Minibinder design against a DUF1805 domain-containing protein from unclassified Sporosarcina

Target sequence: MIDLKAIDIEGHIFFSALFELPKTTLIYVGNNKGYIMCSTLDIGQLNEKLEDSNVIAGIAVEVKTVDQLLEASLEAITYEAEELGIKKGMIGREALLKMV

Starting binder: FLEEFIRIVRSLLRQVSDRRFRRGLRRVLRMLVDVNRRVENGEITDENEIVLAIVEALPVVVKVLVSLVEANQ

Backbone model:
Amino acid sequence: MIDLKAIDIEGHIFFSALFELPKTTLIYVGNNKGYIMCSTLDIGQLNEKLEDSNVIAGIAVEVKTVDQLLEASLEAITYEAEELGIKKGMIGREALLKMV
Amino acid sequence: FLEEFIRIVRSLLRQVSDRRFRRGLRRVLRMLVDVNRRVENGEITDENEIVLAIVEALPVVVKVLVSLVEANQ
């Protein structure tokens, strides 16, 4: 099952994505600059992939809904996200607003 | 379900004319089709490889979607 929705955060347009695979749920919110996400995927494997791509991204854990992702503390962030002032422990919604 | 995502990407290709968006969407489409073929052939059995492919494709798709919504406002 795939669900894609436009969402508005303080007048800025983002898209949320929910992918339900047989064993994995992927949750993602992003725009044209960067994103935050959560998955049951191994954080180390995911973080390694993202750092190779020079992307602005943050990863949360144990999140099951888009709303939870927006309020979750980010456990990992990419180097490019850090340059925008995004830090570990930042709430997902706040991190997204650094990408506008 | 990769087939559903592939259909979404093909639909977006029909809706956009920007050369950069189209190039990105075609790249993502080729990657997703290849991954789907390899899953069907049993070459990929780890769901993590599927998730990684989706994570690679989503930024390209979302960039297009944001552009389309902004154009309609």

All complexes here are modelled, and the binding outcomes drawn from them are predictions, not measurements.

1. F5L/Q73F. Binder Phe5 rests against target Ile2 and Phe19, while the terminal Gln73 grazes target Ile13. The variant is predicted to bind worse than the starting design, which remains the current lead. Leu5 reaches only Phe19, and Phe73 finds no stable partner. Leucine may fill this hydrophobic spot less well than a ring.

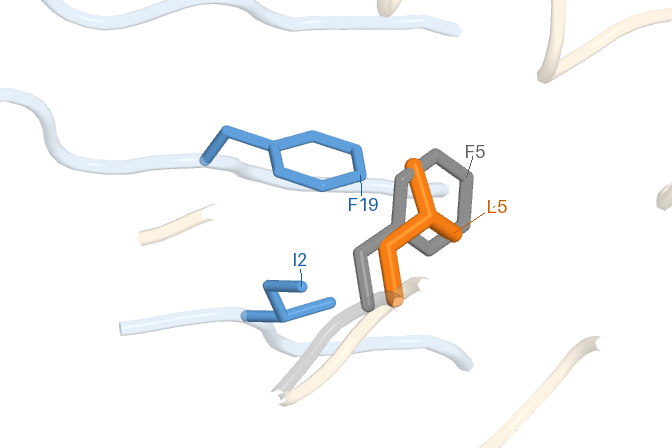
F5L beside target Ile2 and Phe19, with the old side chain gray, the new one orange and target residues blue. Throughout, dashed lines are the polar contacts of just the one model drawn; the text follows the consensus of the predictions, so the two can differ.

2. L52Q/E56K. In binder helix 3, Leu52 touches target Gln45 and Lys49, and Glu56 forms a salt bridge with that lysine. Predicted binding is about the same, so the current lead stays. Gln52 shifts to target Leu41 and Lys56 loses the bridge, which suggests that this charge pair contributes little.

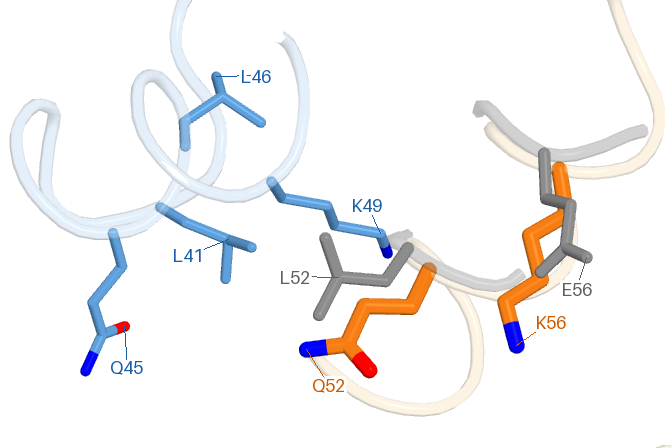
L52Q/E56K with target Leu41, Gln45, Leu46 and Lys49.

3. R37D/V66I. Binder Arg37, in helix 2, has no lasting target contact, and Val66 lies against target Phe15. The pair is predicted to bind about as well as the current lead and is not kept. Asp37 also stays off the interface. Ile66 keeps Phe15 and adds target Asn31, apparently too small a gain to matter here.

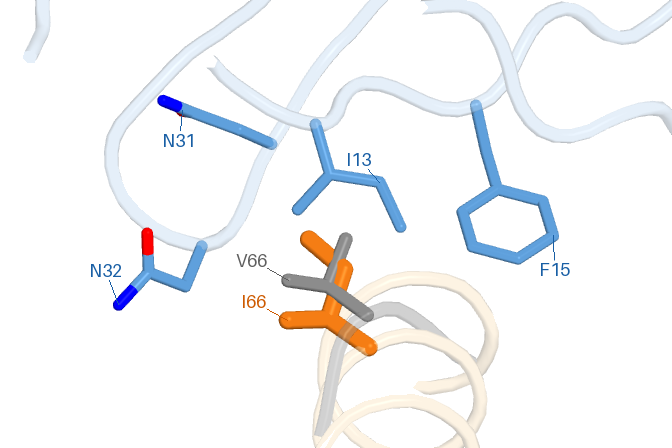
V66I with target Ile13, Phe15, Asn31 and Asn32.

4. E47M/L65V. Binder Glu47 lies along the target loop that starts at Leu21, hydrogen bonding to the backbone of Lys23 and Thr24 and to the Thr24 side chain. Binder Leu65 touches target Phe15. This variant is predicted to bind far worse and is dropped. Met47 retains Leu21 and Pro22 but none of the hydrogen bonds. Val65 still meets Phe15, though binder Val69 loses target Ile13. Both the missing carboxylate and the shorter side chain at 65 could contribute.

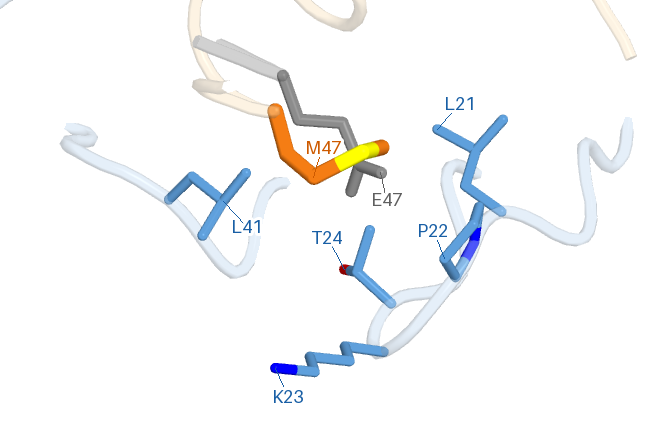
E47M with target Leu21, Pro22, Lys23 and Thr24.

5. L58K/P59S. Midway along helix 3, binder Leu58 covers target Ala17, Phe19 and Tyr28, and Pro59 meets target Tyr35. Predicted binding is far worse, and the changes are discarded. The model cannot place the binder reliably, so new contacts are unknown. Burying a lysine against these hydrophobic strand residues is a plausible cause, although Ser59 may share the blame.

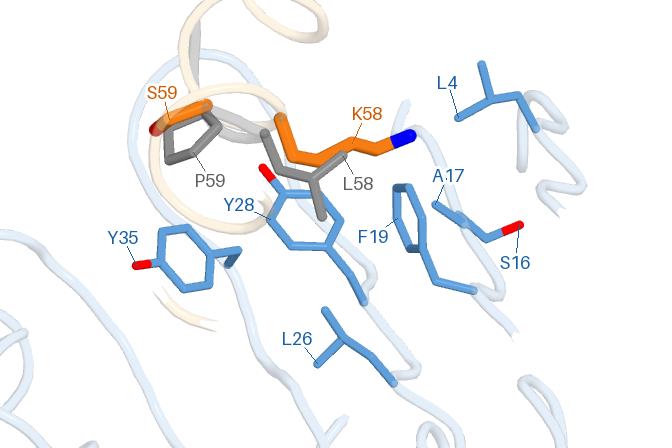
L58K/P59S with target Ala17, Phe19, Tyr28 and Tyr35.

6. V55Y/L58I. Binder Val55 sits among target Leu26, Met37 and Leu46, one turn from Leu58 and its contacts with target Ala17, Phe19 and Tyr28. The variant is predicted to bind worse, leaving the current lead in place. Tyr55 hydrogen bonds to target Tyr35 and touches Met37 and Leu50, but gives up Leu26 and Leu46. Ile58 loses Ala17. The new hydrogen bond probably cannot repay a poorer hydrophobic fit.

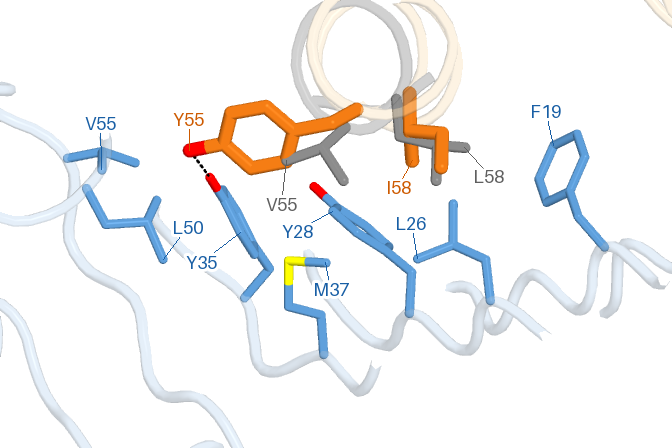
V55Y/L58I with target Phe19, Leu26, Tyr28, Tyr35, Met37 and Leu50.

7. V62L/V66Y. Both binder valines touch target Phe15, and Val62 also meets target Tyr28 and Asn31. The result is predicted to bind worse and is set aside. Tyr66 spreads across target Ile13, Phe15, Asn31 and Asn32, while Leu62 loses Asn31 and binder Val69 loses Ile13. The larger residues may crowd this end of the helix.

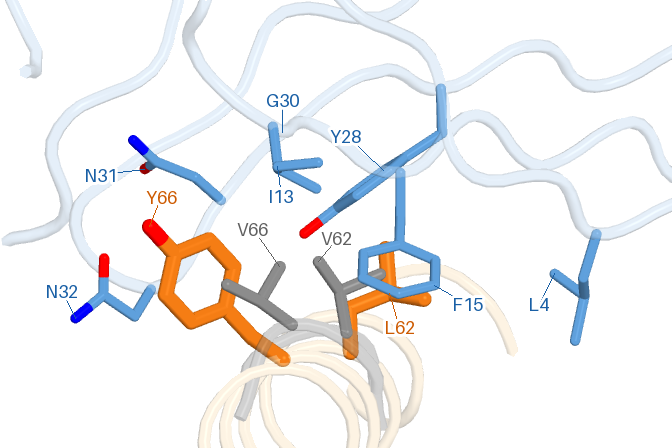
V62L/V66Y with target Ile13, Phe15, Tyr28, Asn31 and Asn32.

8. E4M/E47F. Binder Glu4, in helix 1, touches target Ile2, and Glu47 hydrogen bonds to target Lys23 and Thr24. The pair is predicted to bind worse, so neither change is kept. Met4 only brushes Ile2. Phe47 covers the target loop from Leu21 to Thr24 without hydrogen bonding, suggesting that surface coverage cannot replace the polar anchor.

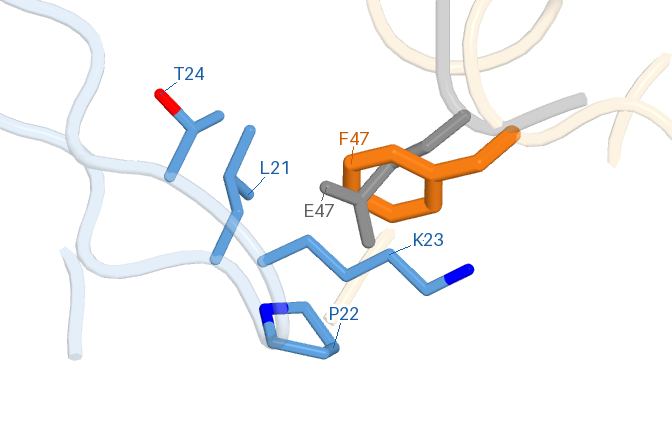
E47F with target Leu21, Pro22, Lys23 and Thr24.

9. E47K/V62I. Binder Glu47 grips the target loop at Lys23 and Thr24, and Val62 contacts target Phe15, Tyr28 and Asn31. Predicted binding is worse, and the current lead holds. Ile62 keeps the same partners, but Lys47 hardly reaches the loop. Lysine cannot accept hydrogen bonds as glutamate does and may be repelled by Lys23, making it the likelier cause.

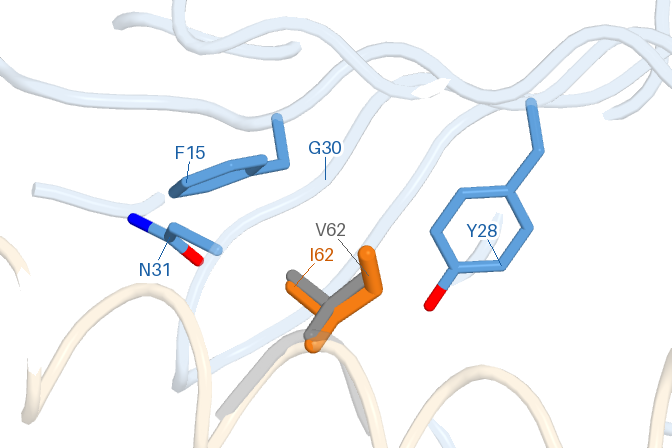
V62I with target Phe15, Tyr28, Gly30 and Asn31.

10. E4F/S67A. Binder Glu4 lies against target Ile2, and Ser67 has no consistent target contact. This variant is predicted to bind better and becomes the current lead. Phe4 still touches Ile2, and Ala67 stays off the interface. Nearby, binder Phe5 loses Ile2, and Leu65 replaces Ile8 against target Leu4. A ring may suit Ile2 better than a charge, and alanine may stabilize helix 3, but the effects cannot be separated.

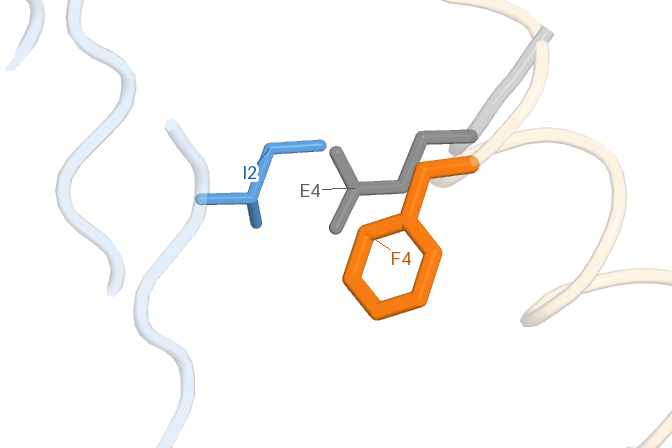
E4F beside target Ile2.

11. F1L/L65Y. In the current lead, binder Phe1 touches target Leu21, and Leu65 touches target Leu4 and Phe15. The variant is predicted to bind far worse and is rejected. No dependable binding arrangement emerges. Tyrosine may be too bulky or polar for position 65, though a cost from Leu1 cannot be excluded.

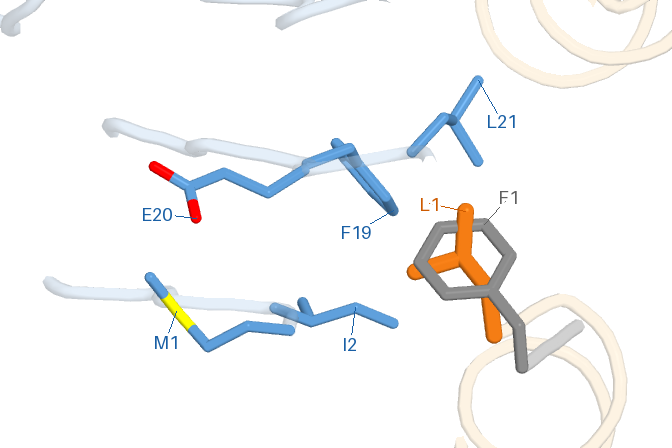
F1L with target Ile2, Phe19, Glu20 and Leu21.

12. F4Y/E47S/V62I/L65V. Binder Phe4 meets target Ile2, and Glu47 bonds to target Lys23 and Thr24. Val62 and Leu65 share target Phe15, with Leu65 also reaching Leu4. Together the changes are predicted to bind far worse, and none is kept. Tyr4 retains Ile2, but Ser47 loses the hydrogen bonds, Ile62 loses Phe15 and Val65 loses Leu4. As in trial 4, weakening both ends of helix 3 seems especially costly.

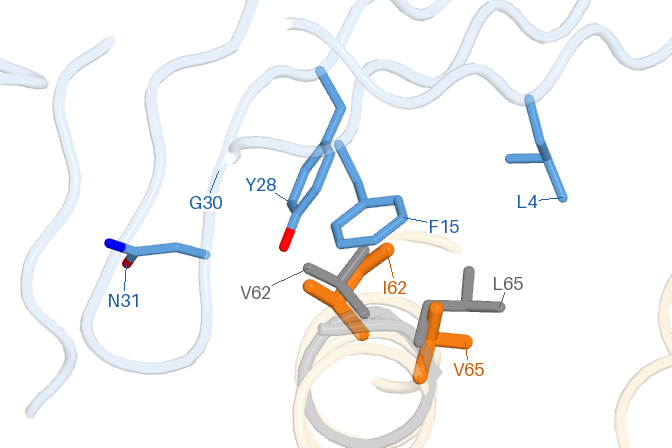
V62I/L65V with target Leu4, Phe15, Tyr28 and Asn31.

13. F1M/V66I. Binder Phe1 contacts target Leu21, and Val66 now contacts target Phe15 and Asn31. The pair is predicted to bind better and is carried forward as the current lead. Binder Met1 extends over target Ile2, Phe19, Glu20 and Leu21, while Ile66 keeps the valine's partners. The flexible methionine is the likelier source of the gain, since V66I brought no predicted benefit in trial 3, but it is never tested alone.

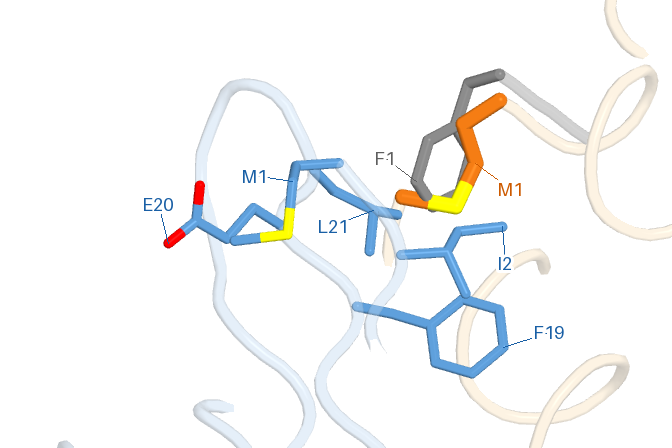
F1M with target Ile2, Phe19, Glu20 and Leu21.

14. L52W/I54L/E56D/V64S. Binder Leu52 touches target Leu41 and Lys49, and Ile54 touches target Phe19 and Leu26. Neither Glu56 nor Val64 holds a lasting contact in the current lead. This combination is predicted to bind better and takes over as the current lead. Trp52 spans target Leu41, Gln45, Leu46 and Lys49, and Asp56 forms a salt bridge with Lys49. Leu54 keeps the same partners, and Ser64 remains off the interface. The broad indole ring plausibly helps, though no change is isolated.

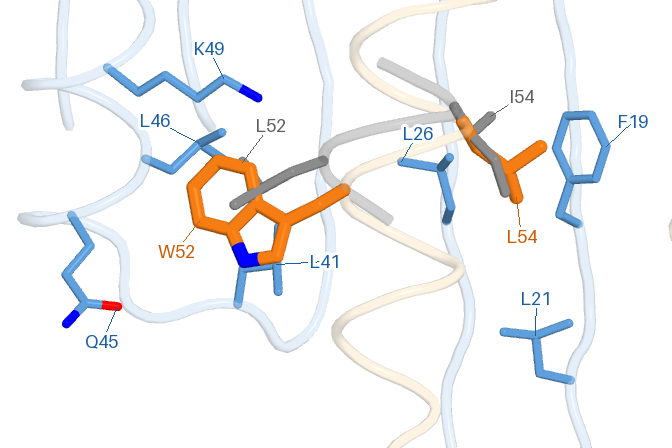
L52W/I54L with target Phe19, Leu26, Leu41, Gln45, Leu46 and Lys49.

15. F4E/V69A. Binder Phe4 lies against target Ile2, and Val69 against target Ile13 and Phe15. Predicted binding is essentially unchanged, so the current lead stays. Glu4 still meets Ile2, while Ala69 only skims Ile13. Both positions appear tolerant here, which cautions against crediting Phe4 alone for trial 10.

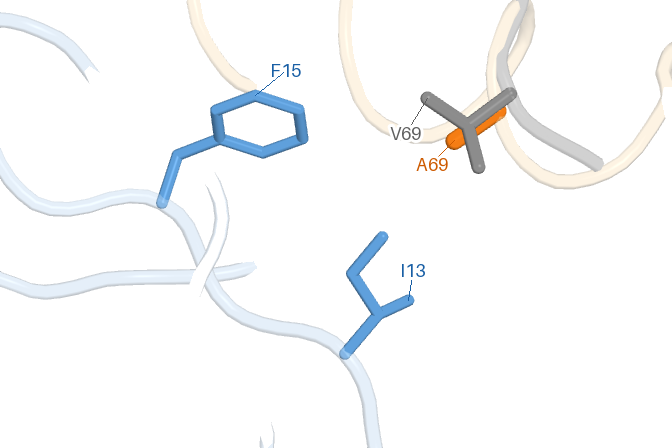
V69A with target Ile13 and Phe15.

16. F5Y/I8Q. In binder helix 1, Phe5 contacts target Phe19 and Ile8 contacts target Leu4. The variant is predicted to bind far worse and is not adopted. Tyr5 hydrogen bonds to the backbone of target Met1 and Glu20, but Gln8 leaves Leu4. Binder Met1 also loses Phe19, and Phe4 loses Ile2. The added polar groups probably unseat helix 1 from its hydrophobic patch.

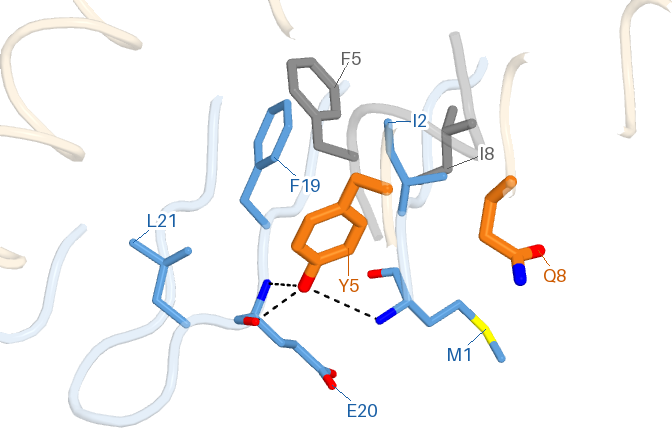
F5Y/I8Q with target Met1, Ile2, Phe19 and Glu20, the old binder overlaid on the new pose.

17. L54A/P59D. Binder Leu54 covers target Phe19 and Leu26, and Pro59 lies against target Tyr28 and Tyr35. Predicted binding is far worse, and the current lead stands. Ala54 loses Leu26, Asp59 scarcely reaches Tyr28, and binder Trp52 loses target Leu41 and Gln45. A cavity and a charge on this nonpolar face likely both hurt.

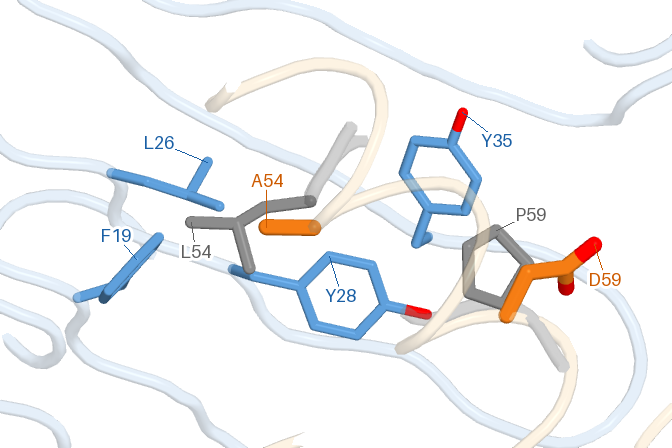
L54A/P59D with target Phe19, Leu26, Tyr28 and Tyr35.

The best design comes from trial 14 and carries F1M/E4F/L52W/I54L/E56D/V64S/V66I/S67A. It is predicted to bind far better than the starting design, with a confidently modelled interface.

Final binder: MLEFFIRIVRSLLRQVSDRRFRRGLRRVLRMLVDVNRRVENGEITDENEIVWALVDALPVVVKSLIALVEANQ

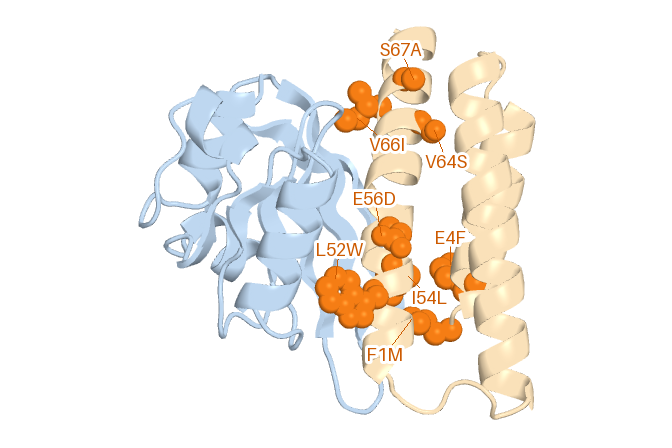
The final complex, with the target pale blue, the binder pale orange and side chains that differ from the start shown as orange spheres.

For this target, the predictions favor a closely fitting nonpolar face on binder helix 3. Leu54, Val55, Leu58 and Pro59 cover target Ala17, Phe19, Leu26, Tyr28, Tyr35 and Met37, while Val62, Leu65 and Ile66 surround target Phe15. Binder Glu47 supplies the polar anchor at target Lys23 and Thr24, and every variant replacing it is predicted to bind worse. The favored design also places tryptophan at 52, against target Leu41 and the helix bearing Lys49, and methionine at 1, with hydrophobic Phe5 and Ile8 facing target Phe19 and Leu4. Binder positions 4, 56 and 69 look more forgiving.

Since the changes always come in groups, these assignments are inferences. The predictions argue against charges at binder positions 58 and 59, polar residues at 5 and 8, tyrosine at 55, 65 or 66, and smaller side chains at 54 or 65.